# Reading a Nanobody Interface on an Archaeal Chaperone Protein

## The target and its site

The target is the nascent polypeptide-associated complex protein from Sulfolobales, possibly one domain of it. Proteins of this family meet new chains as they leave the ribosome. The binder is a nanobody of 125 residues. Every structure and every change in binding described here was computed with a structure prediction model; nothing was measured in a lab.

Target sequence: MFKANDLKKLKKFGINVEEINAIRVIIETNDKVITIDSPTVTYVSGQGQNMYAVTGGKIEEREKKEEIEINEDDINFVMQQTGKNREECVTALRKANGDIAKAIEILSS

Starting nanobody: QVQLVETGGGLVQAGGSLRLSCAASGRNFIYYSVAWFRQAPGTEREFVALIKPSGRINYADSVKGRFVISRDNDKNMAYLQMNSLKSEDTAIYYCGASSRVTSAPLTSASGYDYWGQGTQVTVSS

This is the structural model for those sequences.
């Protein structure tokens, strides 16, 4: 949080500060997804650099699981049986660990 | 739960044909892959053919071009048409069913949760 005198001082050194009203920040790595809800986001730019500072918020972290190989024909079958879109059917099949009957049960609840 | 009953086995001369039937009881047969396996004395169950709910079919190399698997979802039936039979096709034939497509290979007996009691096929020379 910057006071007016601090902002004037930074501007004299060619540094601009902007608060961004963010609902959520998502940081995706090779292994995990970090979700920060209701964060304070400040954009700082100047002197050939820019950065985003993220503070506060509710932090949740989820591991990226290795995807189960699911053939397109199995996905299409579940779509035909349920009327759900592809993303919903793939999600249900992964939750069901490749069990079509269980996936259809999930999609019907 | 799915219950399976095989019929159609018997004695046939080499070069002959037989048609095996697998009658399924229980709900949601259309969500199940159905497979035929066979077992000769002293061996493990050997994959023969499968048909997925999607209609995709796989055959063991040893039966390609001679055997045809099919299903009739309205009648809860699966079939194995066996042509050009050889003495090495002699075995007890089992139908198996599974709704899983990824937890085990469908060409392995471990991929199937439900089995019939089997039907004997004997091919005489």
């Amino acid at each position: 949080m910057f006071k007016a005198n601090d902002l004037k001082k930074l501007k004299k050194f060619g540094i601009n500060v902007e608060e961004i009203n963010a609902i959520r920040v998502i940081i995706e790595t090779n292994d995990k997804v970090i979700t920060i809800d209701s964060p304070t986001v400040t954009y700082v730019s100047g002197q050939g650099q820019n950065m985003y500072a993220v503070t506060g918020g509710k932090i949740e972290e989820r591991e990226k699981k290795e995807e189960i190989e699911i053939n397109e024909d199995d996905i299409n079958f579940v779509m035909q049986q349920t009327g759900k879109n592809r993303e919903e059917c793939v999600t249900a099949l992964r939750k069901a660990n490749g069990d079509i009957a269980k996936a259809i049960e999930i999609l019907s609840s | 739960q799915v219950q399976l009953v095989e019929t159609g086995g018997g004695l046939v001369q080499a070069g002959g044909s037989l048609r095996l039937s697998c009658a399924a009881s229980g709900r949601n047969f259309i969500y199940y892959s159905v497979a035929w396996f066979r077992q000769a004395p002293g061996t493990e169950r050997e994959f023969v053919a499968l048909i997925k709910p999607s209609g995709r079919i796989n055959y063991a190399d040893s039966v390609k071009g001679r055997f045809v698997i099919s299903r009739d979802n309205d009648k809860n039936m699966a079939y194995l048409q066996m042509n050009s039979l050889k003495s090495e096709d002699t075995a007890i034939y089992y139908c198996g069913a599974s709704s899983r497509v990824t937890s085990a290979p469908l060409t392995s007996a471990s991929g199937y949760d439900y089995w019939g009691q089997g039907t004997q096929v004997t091919v005489s020379s």

Residues are numbered sequentially along each chain, not by an antibody scheme. The target's site combined helix residues (D73, D74, F77, Q81, I100, A101, I104) with loop residues (I68, E69, I70, N71, N97, G98, D99). It was therefore part greasy and part acidic.

In the starting model, the binder's Y31 in CDR1 lay against F77, Q81, I100, A101 and I104. In CDR2, K52 formed salt bridges with D73 and D74, P53 rested on F77 and I100, S54 hydrogen-bonded to D73, and R56 paired with D73. In CDR3, S99, R100, V101 and T102 met the target's loops and I100. Each mutant below was built on the template, meaning the best design up to that point.

## CDR3 against the target's loops

The first mutant carried T102S, in CDR3. Its affinity for the target, relative to the template, was predicted to stay about level, and the template was kept. T102 had packed on the target's I68, E69, I70 and G98, while S102 made no lasting contact. Serine keeps the hydroxyl but lacks threonine's methyl group, so that methyl probably contributed little here.

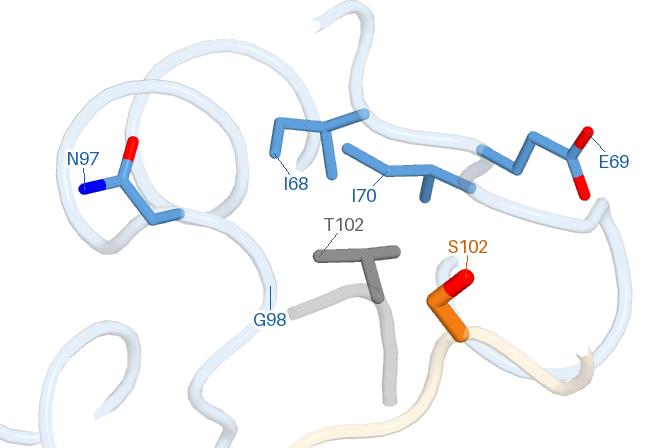
Close-up of T102S near target residues I68, E69, I70, N97 and G98, with the old side chain in gray, the new one in orange and the target in blue. Only one of the repeated predictions is pictured each time, with dashes for its possible hydrogen bonds; a bond that most other predictions lack is treated as absent in the text.

The next mutant carried S99G, also in CDR3. Its predicted engagement of the target waned severely, so the template stayed. S99 had hydrogen-bonded to the target's D99, and its backbone had paired with the backbone of I100. The model could not place the mutant reliably, so its contacts could not be read. Glycine has no hydroxyl, and the loss of that polar group beside D99 is a likely reason.

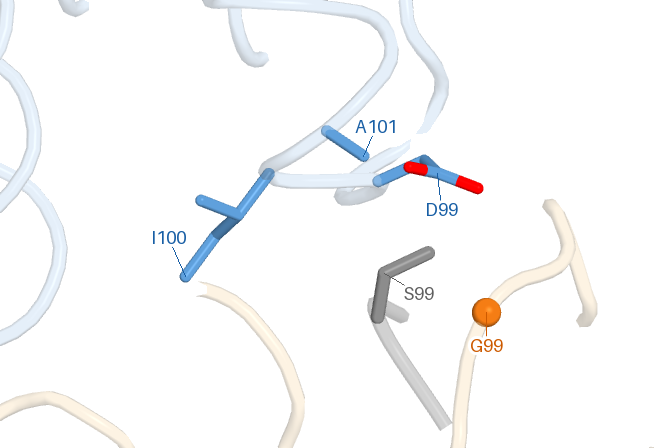
S99G laid onto the earlier design's pose, with target residues D99, I100 and A101.

## The acidic patch and the start of CDR1

K52E reversed a charge in CDR2. With this mutation, binding was predicted to be impaired, and the template was unchanged. K52 had formed salt bridges with D73 and D74; E52 instead sat near D74 with the same negative charge. Elsewhere, R56 lost its salt bridge with D73 and T102 its packing on I68, while S103 gained packing on E69 and a backbone-to-backbone hydrogen bond with it. Repulsion between like charges probably outweighed those gains.

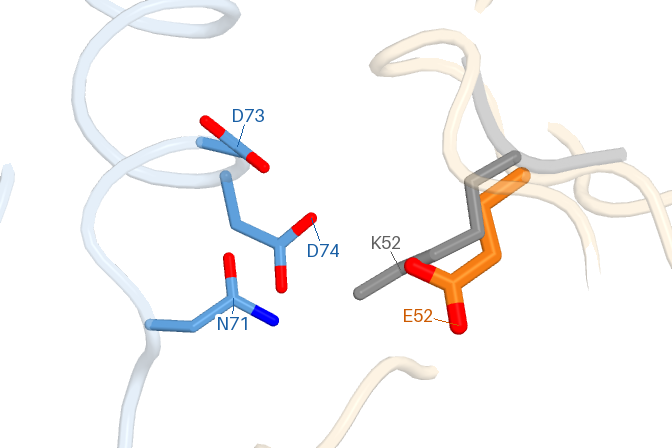
Close-up of K52E near target residues N71, D73 and D74.

The next mutant combined I30A and Y31P, neighbors in CDR1. Its predicted affinity fell far below the template's, and neither mutation was kept. I30 had only grazed F77 and Q81, whereas Y31 had covered F77, Q81, I100, A101 and I104. The mutant had no dependable pose. Losing the tyrosine ring is the likelier cause, but this pair could not separate the two changes.

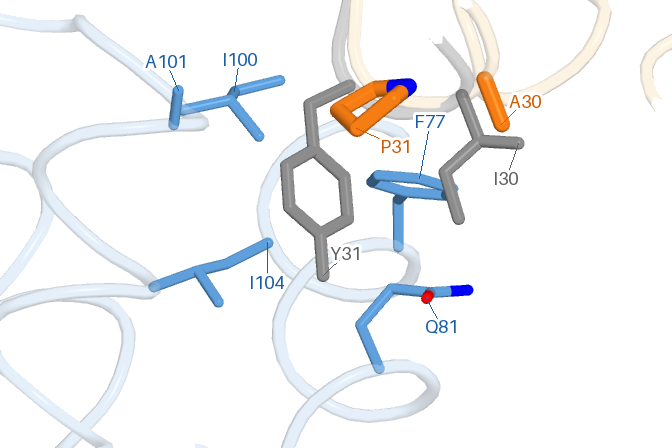
Y31P and I30A laid onto the earlier design's pose, with target residues F77, Q81, I100, A101 and I104.

## R56, S103 and V101

One mutant paired R56Y in CDR2 with S103D in CDR3. Its engagement of the target was predicted to weaken, and the template stood. R56 had packed on D73 and formed a salt bridge with it; S103 had made only slight contact with N97. The mutant's placement was too uncertain to show new contacts. Tyrosine cannot replace arginine's positive charge, which may have mattered, though the double mutant left the blame shared.

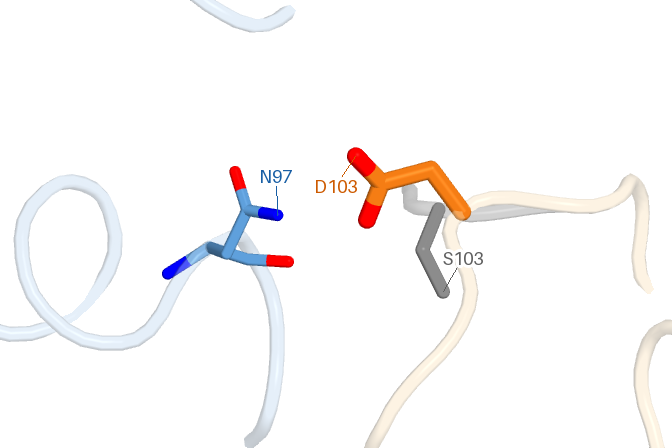
S103D laid onto the earlier design's pose, with target residue N97.

V101M changed a CDR3 residue. This mutation was predicted to impair binding badly, so V101 remained. Valine had packed on D74 and I100, and its backbone had hydrogen-bonded with the backbone of G98. No trustworthy pose emerged for M101. Methionine is also greasy, so loss of hydrophobicity does not explain the result; its greater length may.

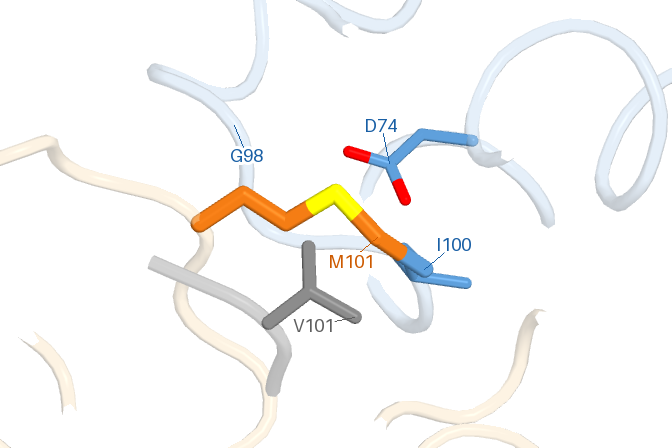
Close-up of V101M near target residues D74, G98 and I100.

The next mutant joined R56E to V101Y. Its affinity was predicted to drop far below the template's, and both original residues stayed. R56 had paired with D73, and V101 had occupied its place by D74, I100 and G98. The model again gave no reliable arrangement. Glutamate would bring a negative charge toward an acid, and tyrosine is much bulkier than valine. Either could have done the damage.

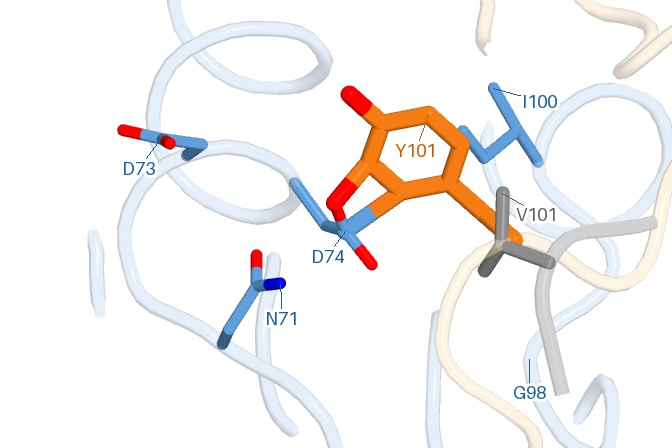
Close-up of V101Y near target residues N71, D73, D74, G98 and I100.

## Y31 and P53 beside the helices

Y31R placed a charged side chain in CDR1. The mutant's predicted engagement of the target collapsed, and the template kept its tyrosine. Y31 had rested on F77, Q81, I100, A101 and I104, but no firm pose was found for R31. Arginine is long enough to reach, but it lacks an aromatic ring and carries a charge that suits this mostly greasy surface poorly.

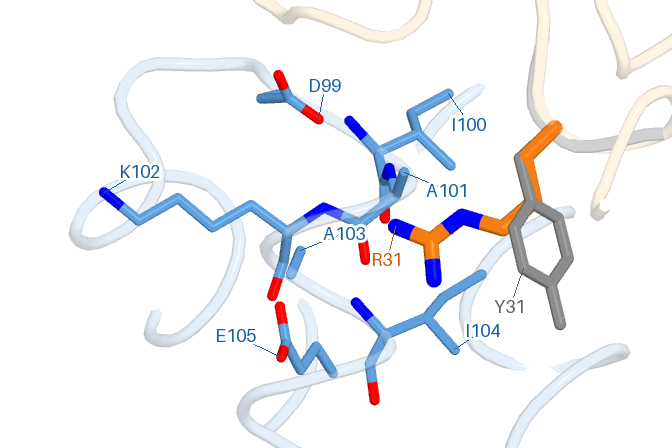
Y31R laid onto the earlier design's pose, with target residues D99, I100, A101, K102, A103, I104 and E105.

P53D put an acid into CDR2. With it, binding was predicted to be severely impaired, and P53 was retained. The proline had packed on F77 and I100; the aspartate mutant could not be placed with confidence. A charged side chain is a poor partner for those two greasy residues, which probably explains the loss.

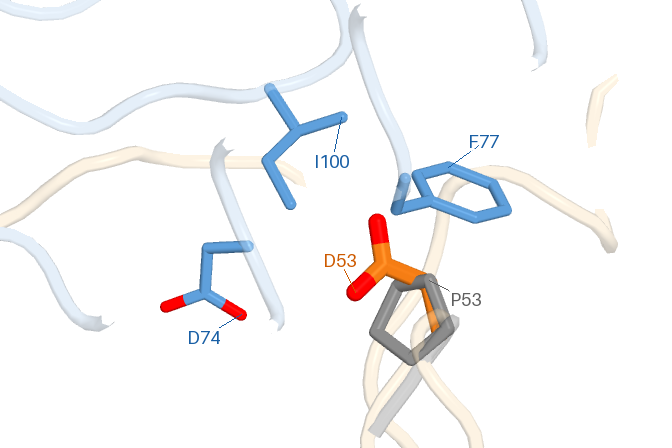
P53D laid onto the earlier design's pose, with target residues D74, F77 and I100.

S103D then appeared alone in CDR3. Its affinity relative to the template was predicted to hold roughly level, and the mutation was not carried forward. S103 had only brushed N97, and D103 only brushed N71. One faint contact replaced another, consistent with the small effect. The result also suggests that R56Y accounted for most of the loss in the earlier R56Y and S103D pair.

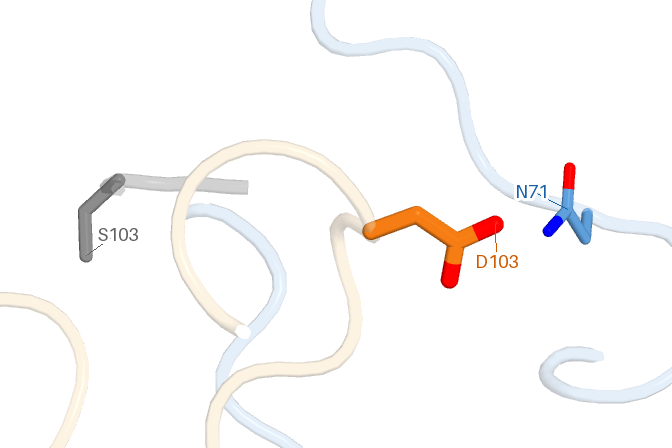
Close-up of S103D near target residue N71, with the old binder laid onto the new pose.

Y31M exchanged the CDR1 tyrosine for a flexible, greasy side chain. Predicted engagement faded drastically, and the template was unchanged. The contacts of Y31 with F77, Q81, I100, A101 and I104 had no reliable counterpart in the mutant. Since methionine is hydrophobic, grease alone seems insufficient here; the aromatic ring probably matters.

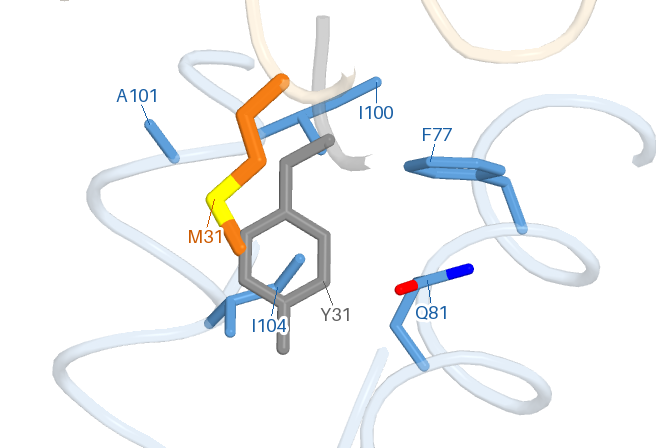
Close-up of Y31M near target residues F77, Q81, I100, A101 and I104.

P53V kept a small, greasy side chain in CDR2. Even so, the mutation was predicted to impair binding heavily, and proline stayed. P53 had packed on F77 and I100, while V53 had no dependable pose. The contacts do not explain why valine fared so poorly. Proline's rigid ring, which valine lacks, is one possibility.

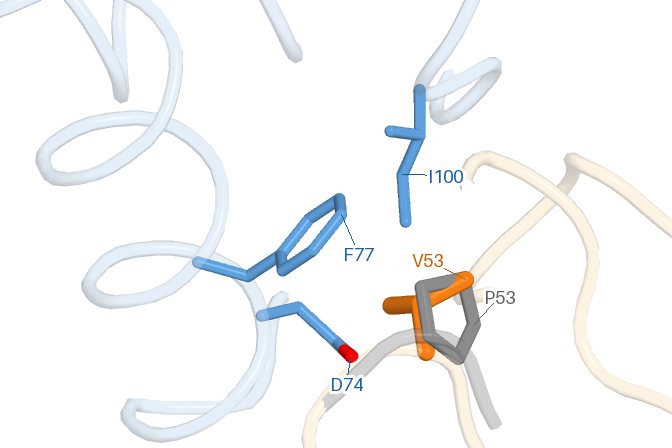
Close-up of P53V near target residues D74, F77 and I100.

V101K introduced a long, positive side chain in CDR3. Its predicted affinity sank far below the template's, and valine was kept. V101 had packed on D74 and I100 and joined G98 backbone to backbone; K101 could not be placed reliably. Lysine's charge might have suited D74, yet it did not rescue the mutant. As with methionine, length is a plausible problem.

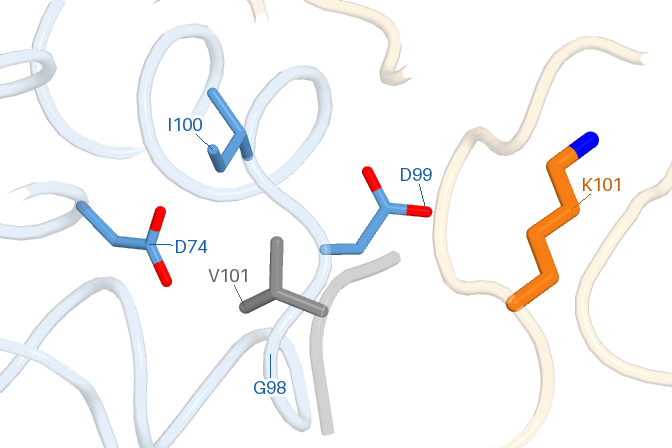
V101K laid onto the earlier design's pose, with target residues D74, G98, D99 and I100.

## The edge of CDR1 and the far end of CDR3

The next mutant combined I30R in CDR1 with S103G in CDR3. Its engagement of the target was predicted to strengthen, and it became the new template. R30 still only grazed F77 and Q81, as I30 had, while G103 lost the slight touch on N97. These contacts do not account for the gain. Added positive charge near an acidic site may have helped, but the pair leaves credit undivided.

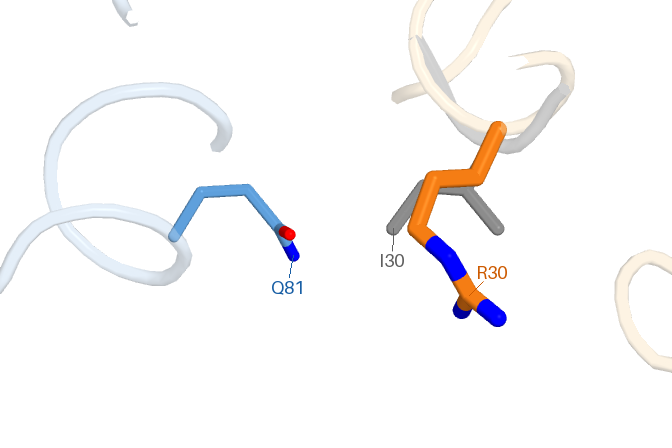
Close-up of I30R near target residue Q81.

S99G was then tried on this new template. Binding was again predicted to be severely impaired, so S99 stayed. The serine's hydrogen bond to D99 and its backbone pairing with I100 had both been present, and the glycine mutant had no trustworthy pose. The missing hydroxyl remains the simplest explanation.

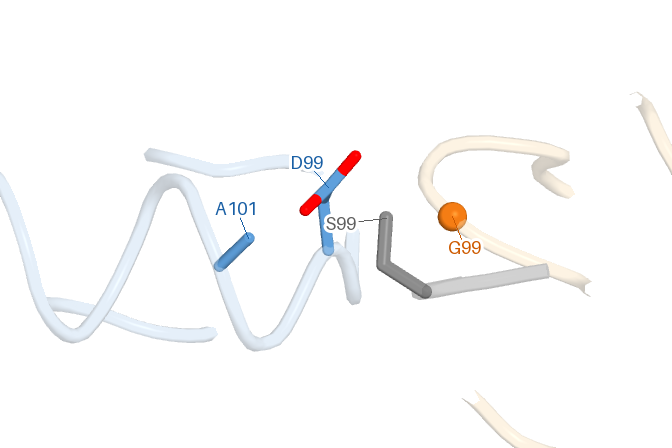
S99G laid onto the earlier design's pose, with target residues D99 and A101.

D113S lies near the end of CDR3. For this mutant, affinity was predicted to rise above the template's, and the serine was carried forward alongside R30 and G103. Neither D113 nor S113 made a steady contact with the target, so the contacts offer no explanation. Removing a negative charge from a binder that faces an acidic patch may have helped at a distance.

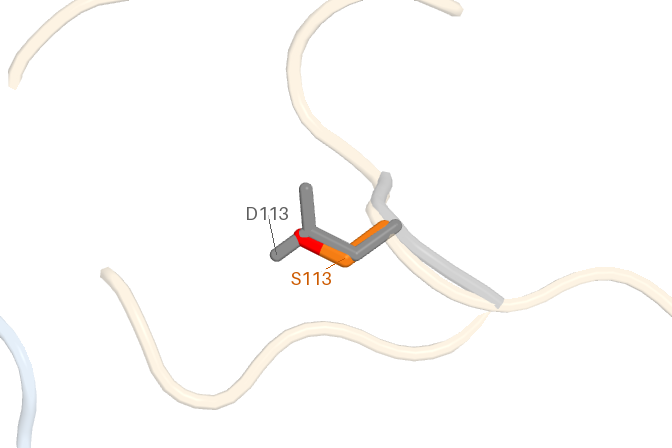
Close-up of D113S, with no target residue near enough to be drawn.

## P53 and the CDR3 contacts on the updated template

One mutant paired P53I in CDR2 with S99Y in CDR3. Its predicted engagement fell away sharply, and the template held. P53 had packed on F77 and I100, and S99 had bonded to D99 and I100; neither replacement had a reliable pose. Tyrosine is far larger than serine and may not have fitted, but isoleucine could equally be at fault.

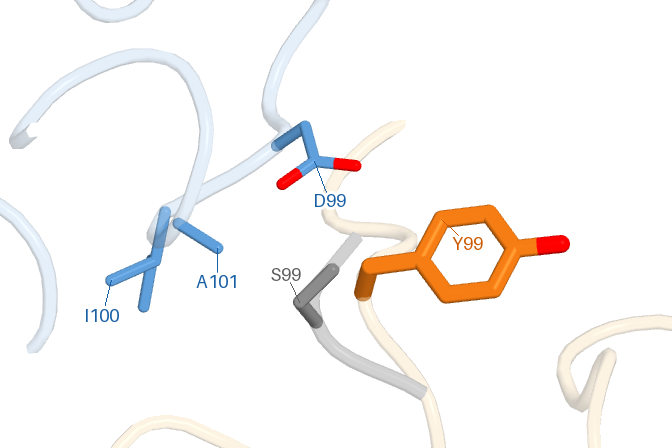
S99Y laid onto the earlier design's pose, with target residues D99, I100 and A101.

T102R put a large charged residue in CDR3. It was predicted to impair binding severely, so threonine remained. In the template by then, T102 packed on I68 and G98, and its side chain hydrogen-bonded to the backbone of N97. The arginine mutant could not be placed confidently. Serine had been tolerated here on the earlier template, so arginine's bulk is a likely culprit.

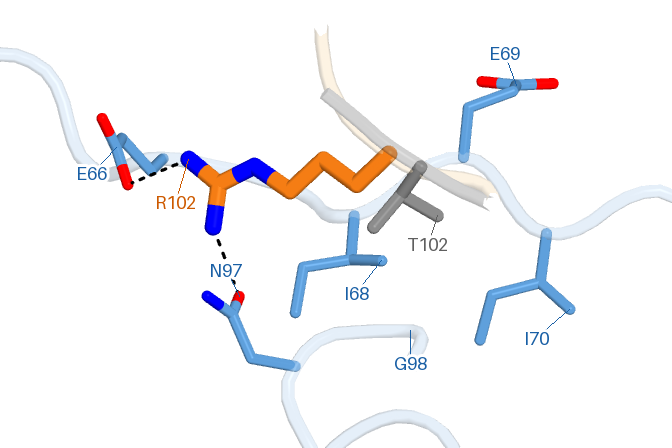
Close-up of T102R near target residues E66, I68, E69, I70, N97 and G98.

The next mutant joined P53A in CDR2 to R100Y in CDR3. Predicted affinity dropped far below the template's, and neither mutation was kept. P53 had packed on F77 and I100, while R100 had packed on N97 and hydrogen-bonded through its side chain to that residue's backbone. No firm pose replaced them. Alanine offers less greasy surface than proline, but the effect of R100Y cannot be separated.

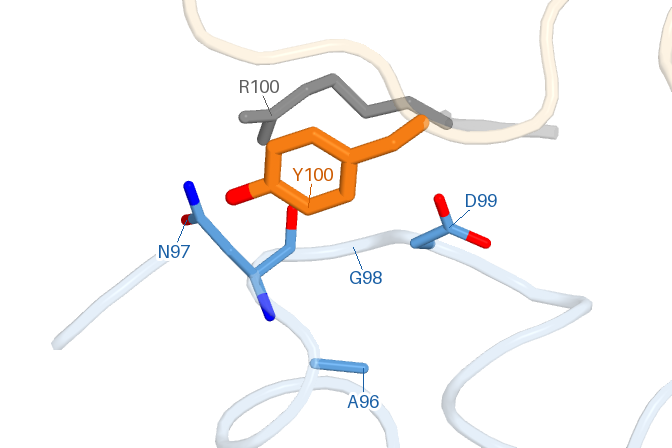
R100Y laid onto the earlier design's pose, with target residues A96, N97, G98 and D99.

The best design was therefore the starting nanobody with I30R, S103G and D113S. Its binding was predicted to be far stronger than the start's, and the model was moderately confident in the interface.

Final nanobody: QVQLVETGGGLVQAGGSLRLSCAASGRNFRYYSVAWFRQAPGTEREFVALIKPSGRINYADSVKGRFVISRDNDKNMAYLQMNSLKSEDTAIYYCGASSRVTGAPLTSASGYSYWGQGTQVTVSS

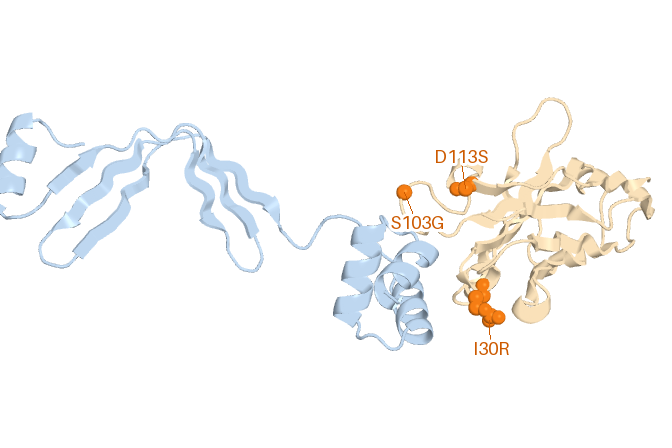
The whole final complex, with the target in pale blue, the binder in pale orange and the side chains that differ from the start as orange spheres.

## What this target wants from a binder

The predictions favor an aromatic tyrosine at position 31, set against F77, Q81, I100, A101 and I104; arginine and methionine each failed there alone. They favor proline at 53, against F77 and I100. Aspartate and valine failed alone, so being small and greasy was not enough.

Facing D73 and D74, the predictions favor a positive charge at 52 and advise against an acid. Arginine at 56 probably plays a similar part, though it was changed only in pairs. S54 also bonded to D73 but was never varied.

In CDR3, the predictions favor serine at 99, where glycine failed on two templates, and compact valine at 101, where methionine and lysine both failed. Position 102 seems to want a small side chain: serine was tolerated, arginine was not. R100 is worth keeping, though its own weight is unknown.

Away from the main contacts, D113S was predicted to help by itself, and I30R with S103G helped as a pair. Lowering the binder's negative charge may suit this acidic site, but that remains an inference. The safest course the predictions suggest is to protect the core contacts and explore the edges.